# Side-chain changes in a minibinder against a bacterial DUF6984 domain-containing protein

Target, a bacterial DUF6984 domain-containing protein: MELNRKPTNQEVKLITLLLDKSGLSFPDDWYKKLLVCQINDGEMRSLHLFPEGKIIENRSFGEQISEYQFKDSDGVDVIVSLNIDDNGELFELDIWKTNFEKLIQLPD

Starting binder: SREELERELAYFQQELETLRQQVEAQNVRIAAAGGTDPVLLAQLIALLDARMETRRNIRRATRKLAQ

Co-folded model of the target and the binder:
């Protein structure tokens, strides 16, 4: 049973941008062992993040460390948030299309 | 019930749009004051926290409706 996958290149680029905006230091190779799972929240393509390939139960949202806004292919604003858990580990990439419709395309 | 979840979702979606507008307005106030006013920055943090909490409520309601 495969619940988690490696992030796509687009997903890595978006998370990298958000890590850079956070001003926090993460290992240069953070993406190599990262697994992701798409959150079922209206097809906006939000992700659960599992650093070091670990599935850790009972993780709790800690805080948002950065956000970024872009326009989807249909011109609708999208707000993306990078969140860490209460231990400081990568937790979630929250993607909110502001009209609450499904996301068409991640930014390149 | 599904009806209660749909009303809850609509309520949080409206609240999220209000918070989005309030965050945008607060960013304008911060820039007009030079970007470093600690009272304005603390107010922004409170708005961002409220916006993220509301976003998470929307996610929970959306997931329940998908069940």

All structures and all effects of sequence changes described here were computed predictions, not measurements.

1. Predicted binding improved after L48->Y. On the binder's second helix, L48 had only grazed the target's E67, whereas the tyrosine rested against both Q64 and E67, probably because the larger ring reached surface that leucine could not. Binder R51 also traded its contact with target W96 for a hydrogen bond to Q64, while binder M52 met target D94 and binder R63 bonded to the backbone of target N40. This candidate became the template, the best design so far and the basis for further changes.

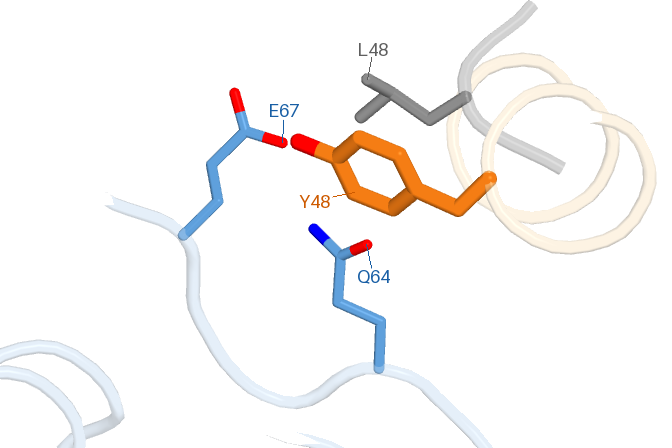
L48->Y beside target Q64 and E67, with the old side chain in gray, the new one in orange and target residues in blue. These views use one predicted model apiece and draw its polar contacts as dashes; a bond that most other predictions lack is treated as absent in the text.

2. The modelled grip on the target tightened with V23->I and R51->A together. V23, on the binder's first helix, had made no consistent contact, and R51 had held target Q64 by a hydrogen bond and E67 by a salt bridge. Both new side chains lay against target W96. The binder shifted, bringing its Y48 onto target I79 and into a hydrogen bond with D77, and moving its R20 from I79 to F100; binder Q13 left F100 and L16 left W96. Nonpolar packing around the tryptophan may have outweighed the lost polar bonds, though neither change was tested alone. Both entered the template.

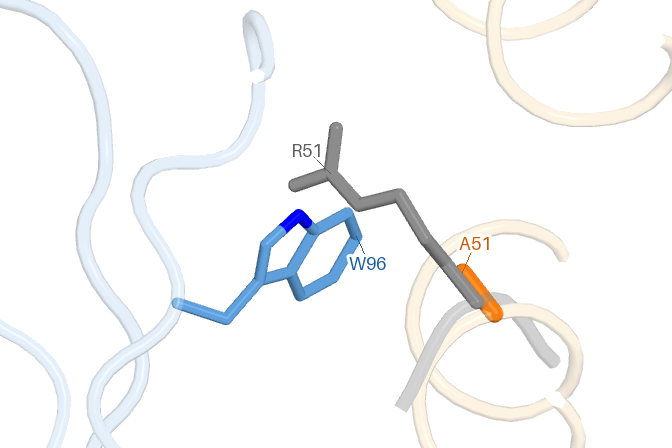
R51->A beside target W96, with the old binder superimposed on the new pose.

3. Once R20->Y was made, the predicted interaction was severely undermined. The arginine had lain against target F100, and with tyrosine the binder could not be placed reliably. An aromatic ring might look like a natural partner for phenylalanine, but it may not have fitted where a flexible arginine did. R20 stayed.

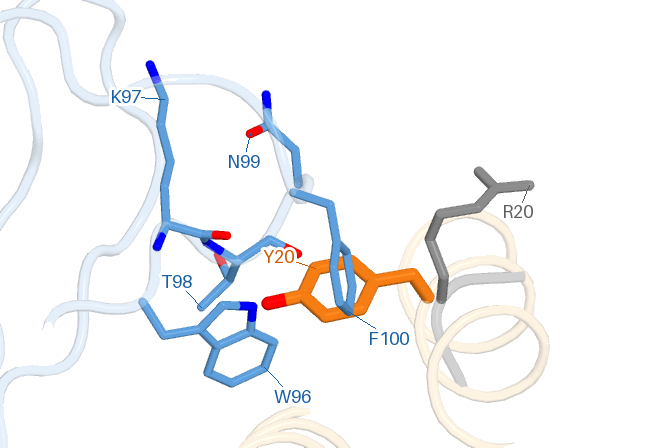
R20->Y overlaid on the template's pose, near target W96, T98 and F100.

4. The R59->Y change seemed to hurt predicted binding badly. Binder R59 had formed salt bridges with target D41, E92 and D94 while leaning on I39. The candidate had no dependable pose to inspect, but removing a positive charge from this acidic cluster was a likely cause. The change was dropped.

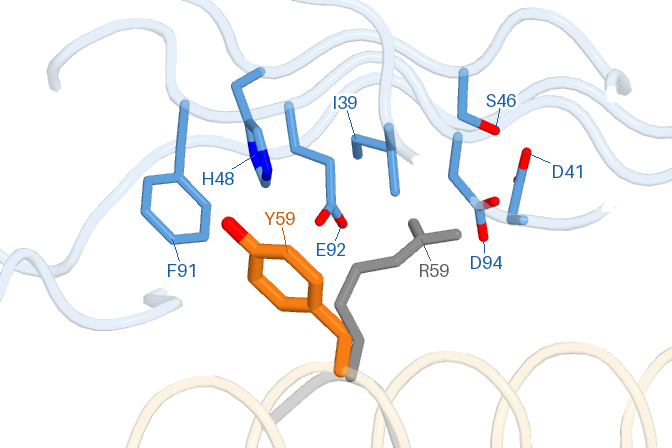
R59->Y overlaid on the template's pose, among target I39, D41, E92 and D94.

5. Computed binding remained comparable after R55->K. Lysine kept the salt bridge to target D94 and the contact with W96, but lacked the arginine's bridge to D41 and its hydrogen bond to the I95 backbone. A positive charge on a long aliphatic stem was apparently enough here. With nothing gained, the template kept R55.

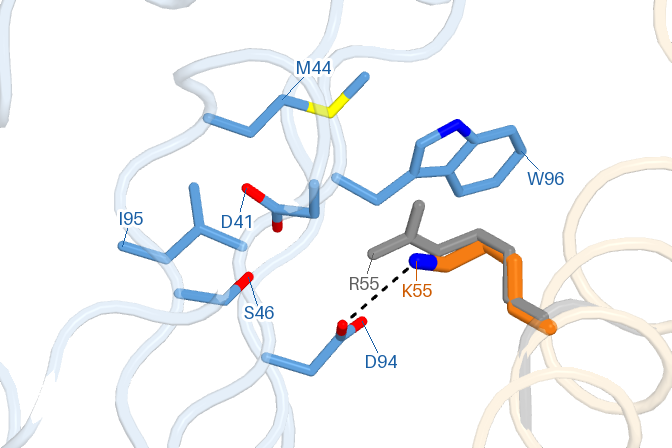
R55->K with target D41, D94, I95 and W96.

6. The predicted grip of the A51->Q candidate loosened sharply. Alanine had sat directly against target W96, and glutamine left the complex without a trustworthy arrangement. Arginine had been accommodated here before the binder shifted, so the newer pose may have left little room for a longer, polar side chain. A51 was retained.

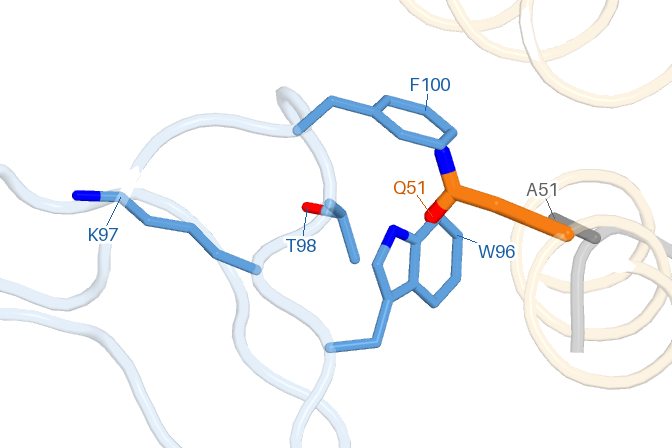
A51->Q overlaid on the template's pose, near target W96, T98 and F100.

7. Once L16->Q was made, the modelled interaction was strengthened. This first-helix position touched target F100 both before and after, and the contact gained lay elsewhere, a hydrogen bond from binder R59 to target S46. Glutamine can offer its methylene groups to a ring while keeping its amide in water, but the contacts did not clearly explain the gain. The candidate became the new template.

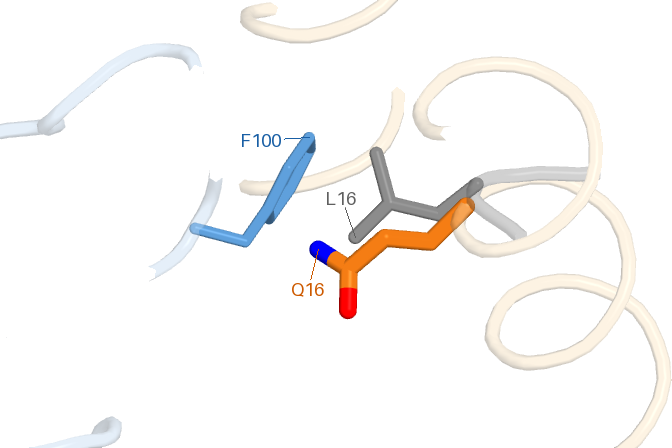
L16->Q next to target F100.

8. The paired changes R56->L and Q67->H seemed to do little to predicted binding. Leucine lay against target F61 as the arginine had, suggesting that this contact needed hydrocarbon surface more than charge. At the binder's C-terminus, histidine lost the glutamine's hydrogen bond to target N58 and only brushed E57 and N58. Binder R55 also lost its bond to the target's I95 backbone. Neither change was carried forward.

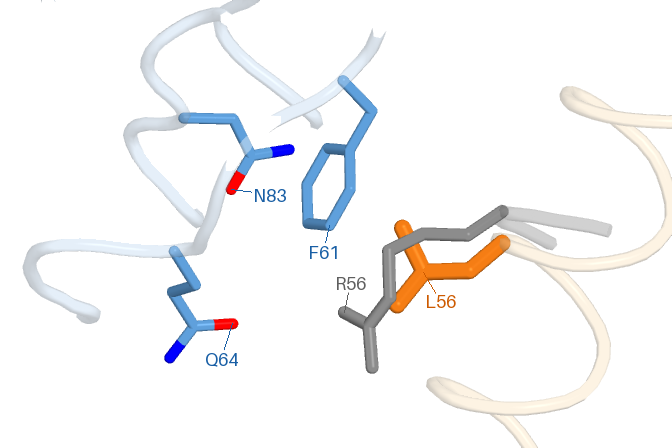
R56->L with target F61, Q64 and N83.

9. Expected binding deteriorated greatly after R55->F and R63->H. Phenylalanine still touched target D94 and W96, but could not reproduce the salt bridges to D41 and D94 or the backbone bond to I95. H63 gave up the arginine's contact with target F91 and only skimmed H48 and E92. New contacts from binder R56 to target Q64 and binder R60 to target F61 did not compensate. Since lysine had been tolerated at 55, the lost charge was a plausible cause, although H63 could have contributed. The template stood.

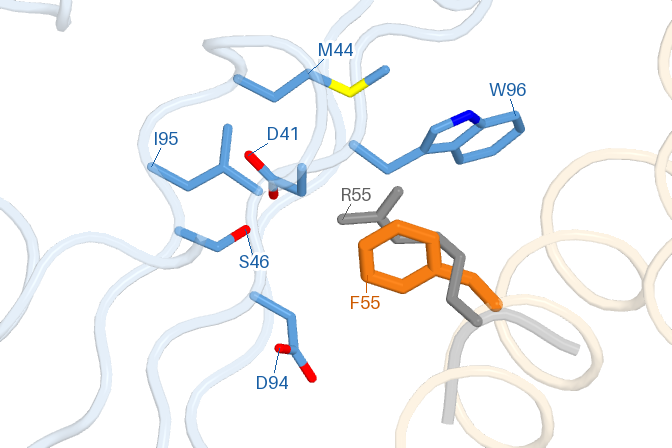
R55->F with target D41, D94, I95 and W96.

10. The computed grip of the R59->L candidate loosened. Short and uncharged, leucine hardly reached target I39, E92 and D94, and the arginine's salt bridges and hydrogen bond to S46 disappeared. Binder R55 picked up S46 and binder R56 bonded to target Q64, without making up the difference. As with tyrosine, the result suggested that the acidic cluster needed a positive partner at 59, and arginine stayed.

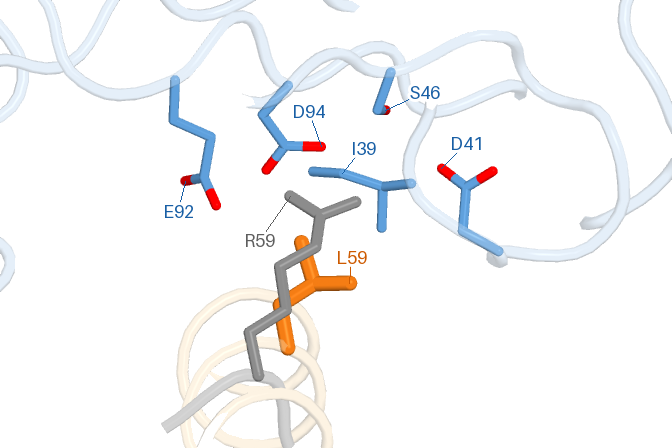
R59->L among target I39, D41, S46, E92 and D94.

11. Once Y48->E was made, the predicted interaction was weakened. In the template, the tyrosine spread across target D77, I79, W96 and T98 and hydrogen-bonded to D77. Glutamate kept only I79 and W96. It covered less surface and brought a negative charge near D77, either of which could have been costly. The template kept Y48.

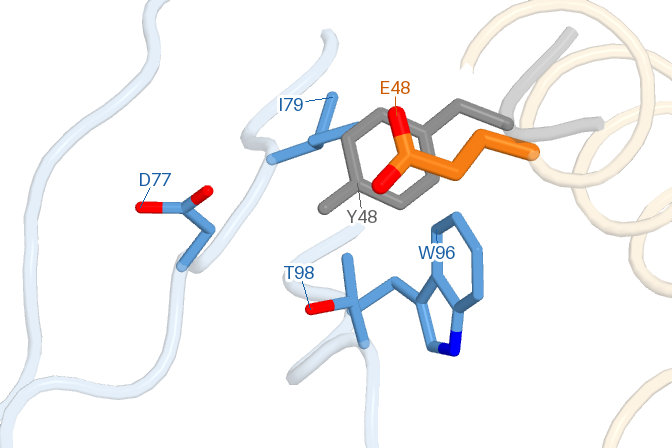
Y48->E with target D77, I79, W96 and T98.

12. Combining I23->R with R55->P seemed to do great harm to modelled binding. Position 23 lost its hold on target W96, position 55 lost D41, D94, I95 and W96, and the binder adopted a different pose in which neither new residue made a lasting contact. Proline lacks the backbone NH needed within a helix, and arginine put a charge at a nonpolar contact, but their effects could not be separated. Both were discarded.

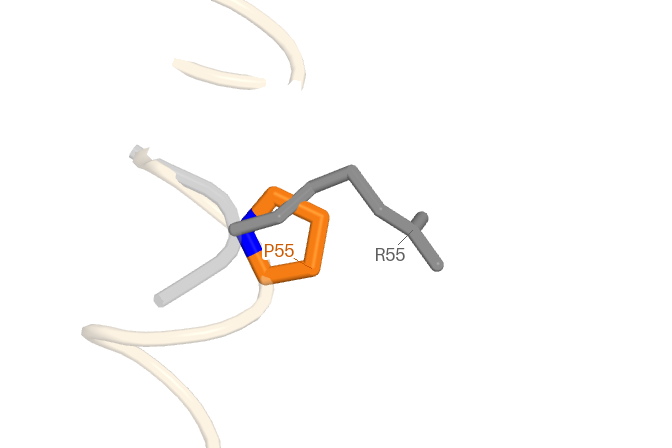
R55->P, with the old binder superimposed on the new pose.

13. Predicted binding deteriorated after Y48->M. Methionine preserved the packing against target I79, W96 and T98 but lost all contact with D77, including the hydrogen bond. Because this neutral replacement also fell short, charge repulsion was probably not the whole story with glutamate, and the tyrosine's ring and hydroxyl appeared useful in themselves. Y48 again stayed.

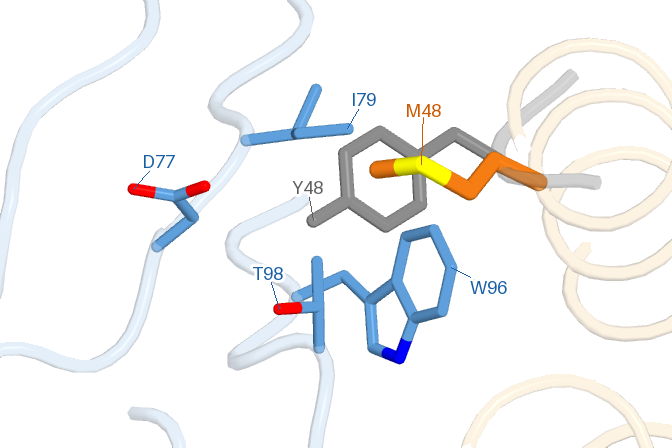
Y48->M with target D77, I79, W96 and T98.

14. The modelled grip of the I23->L candidate neither tightened nor loosened appreciably. Leucine maintained the contact with target W96 and added F100, while binder R59 lost its hydrogen bond to target S46. Either branched hydrophobic residue appeared to serve at this position, and the template kept isoleucine.

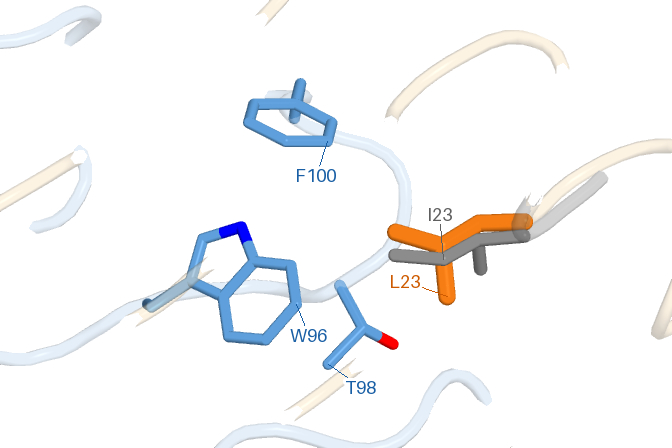
I23->L near target W96, T98 and F100.

15. Once R55->I and R59->W were made, the computed interaction was drastically weakened. I55 retained only the contact with target W96, and W59 scarcely reached E92. The salt bridges from these positions to target D41, E92 and D94 were gone, and new hydrogen bonds from binder R56 to target Q64, S81 and N83 did not rescue the candidate. Hydrophobic bulk was presumably a poor substitute for charge, and neither change was kept.

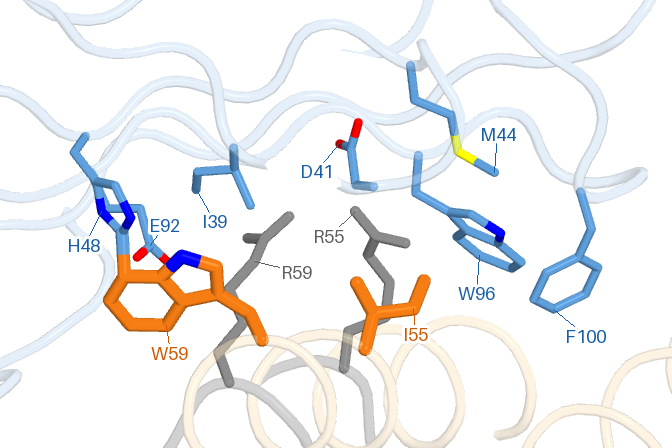
R55->I and R59->W with target I39, D41, E92 and W96.

16. The A51->W change seemed to hurt predicted binding severely. Tryptophan touched target F100 as well as W96, binder I23 also reached F100, and binder M52 met target D94. However, binder Q16 came away from F100, and binder Y48 lost both its packing and its hydrogen bond with target D77. The large ring probably pushed neighboring contacts out of place, consistent with the tight space inferred from glutamine. The template was unchanged.

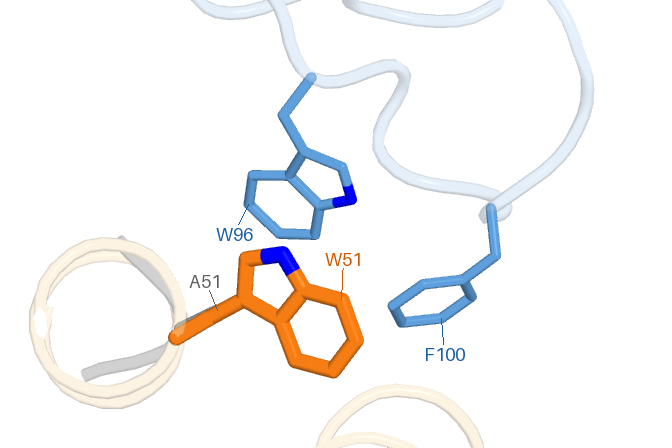
A51->W against target W96 and F100.

The best design overall was candidate 7, which carried L16->Q, V23->I, L48->Y and R51->A and was predicted to bind far better than the start, with a confidently modelled interface.

Final binder: SREELERELAYFQQEQETLRQQIEAQNVRIAAAGGTDPVLLAQLIALYDAAMETRRNIRRATRKLAQ

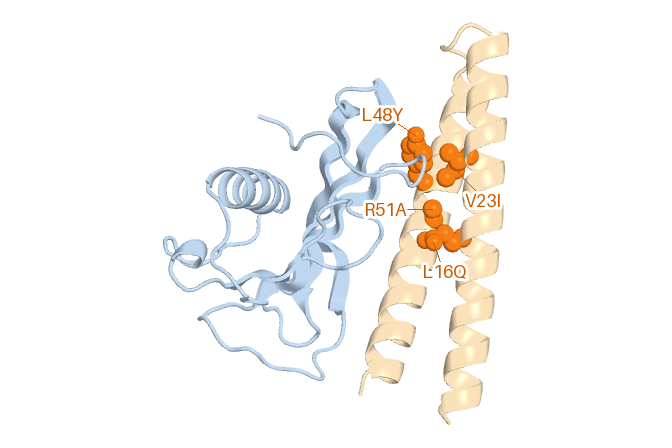
The whole final complex, with the target in pale blue, the binder in pale orange and the side chains that differ from the start as orange spheres.

Against this target, the predictions favored positive charge facing the acidic cluster of D41, E92 and D94, supplied by arginine at binder position 59 and arginine or lysine at 55. Around the target's W96 they favored close nonpolar packing: a small alanine at binder position 51, isoleucine or leucine at 23, and tyrosine at 48, which also covered target I79 and T98 and hydrogen-bonded to D77. Binder M52 shared the I79 and W96 surface but was never varied. Beside target F100, glutamine did better than leucine at binder position 16, and arginine far better than tyrosine at 20. Positions 56 and 67 looked more permissive, though they were only changed together.

The changes to avoid, by these predictions, were uncharged residues at 59 and probably at 55, larger side chains at 51, loss of the tyrosine at 48, tyrosine at 20 and, on general chemical grounds, proline within the second helix.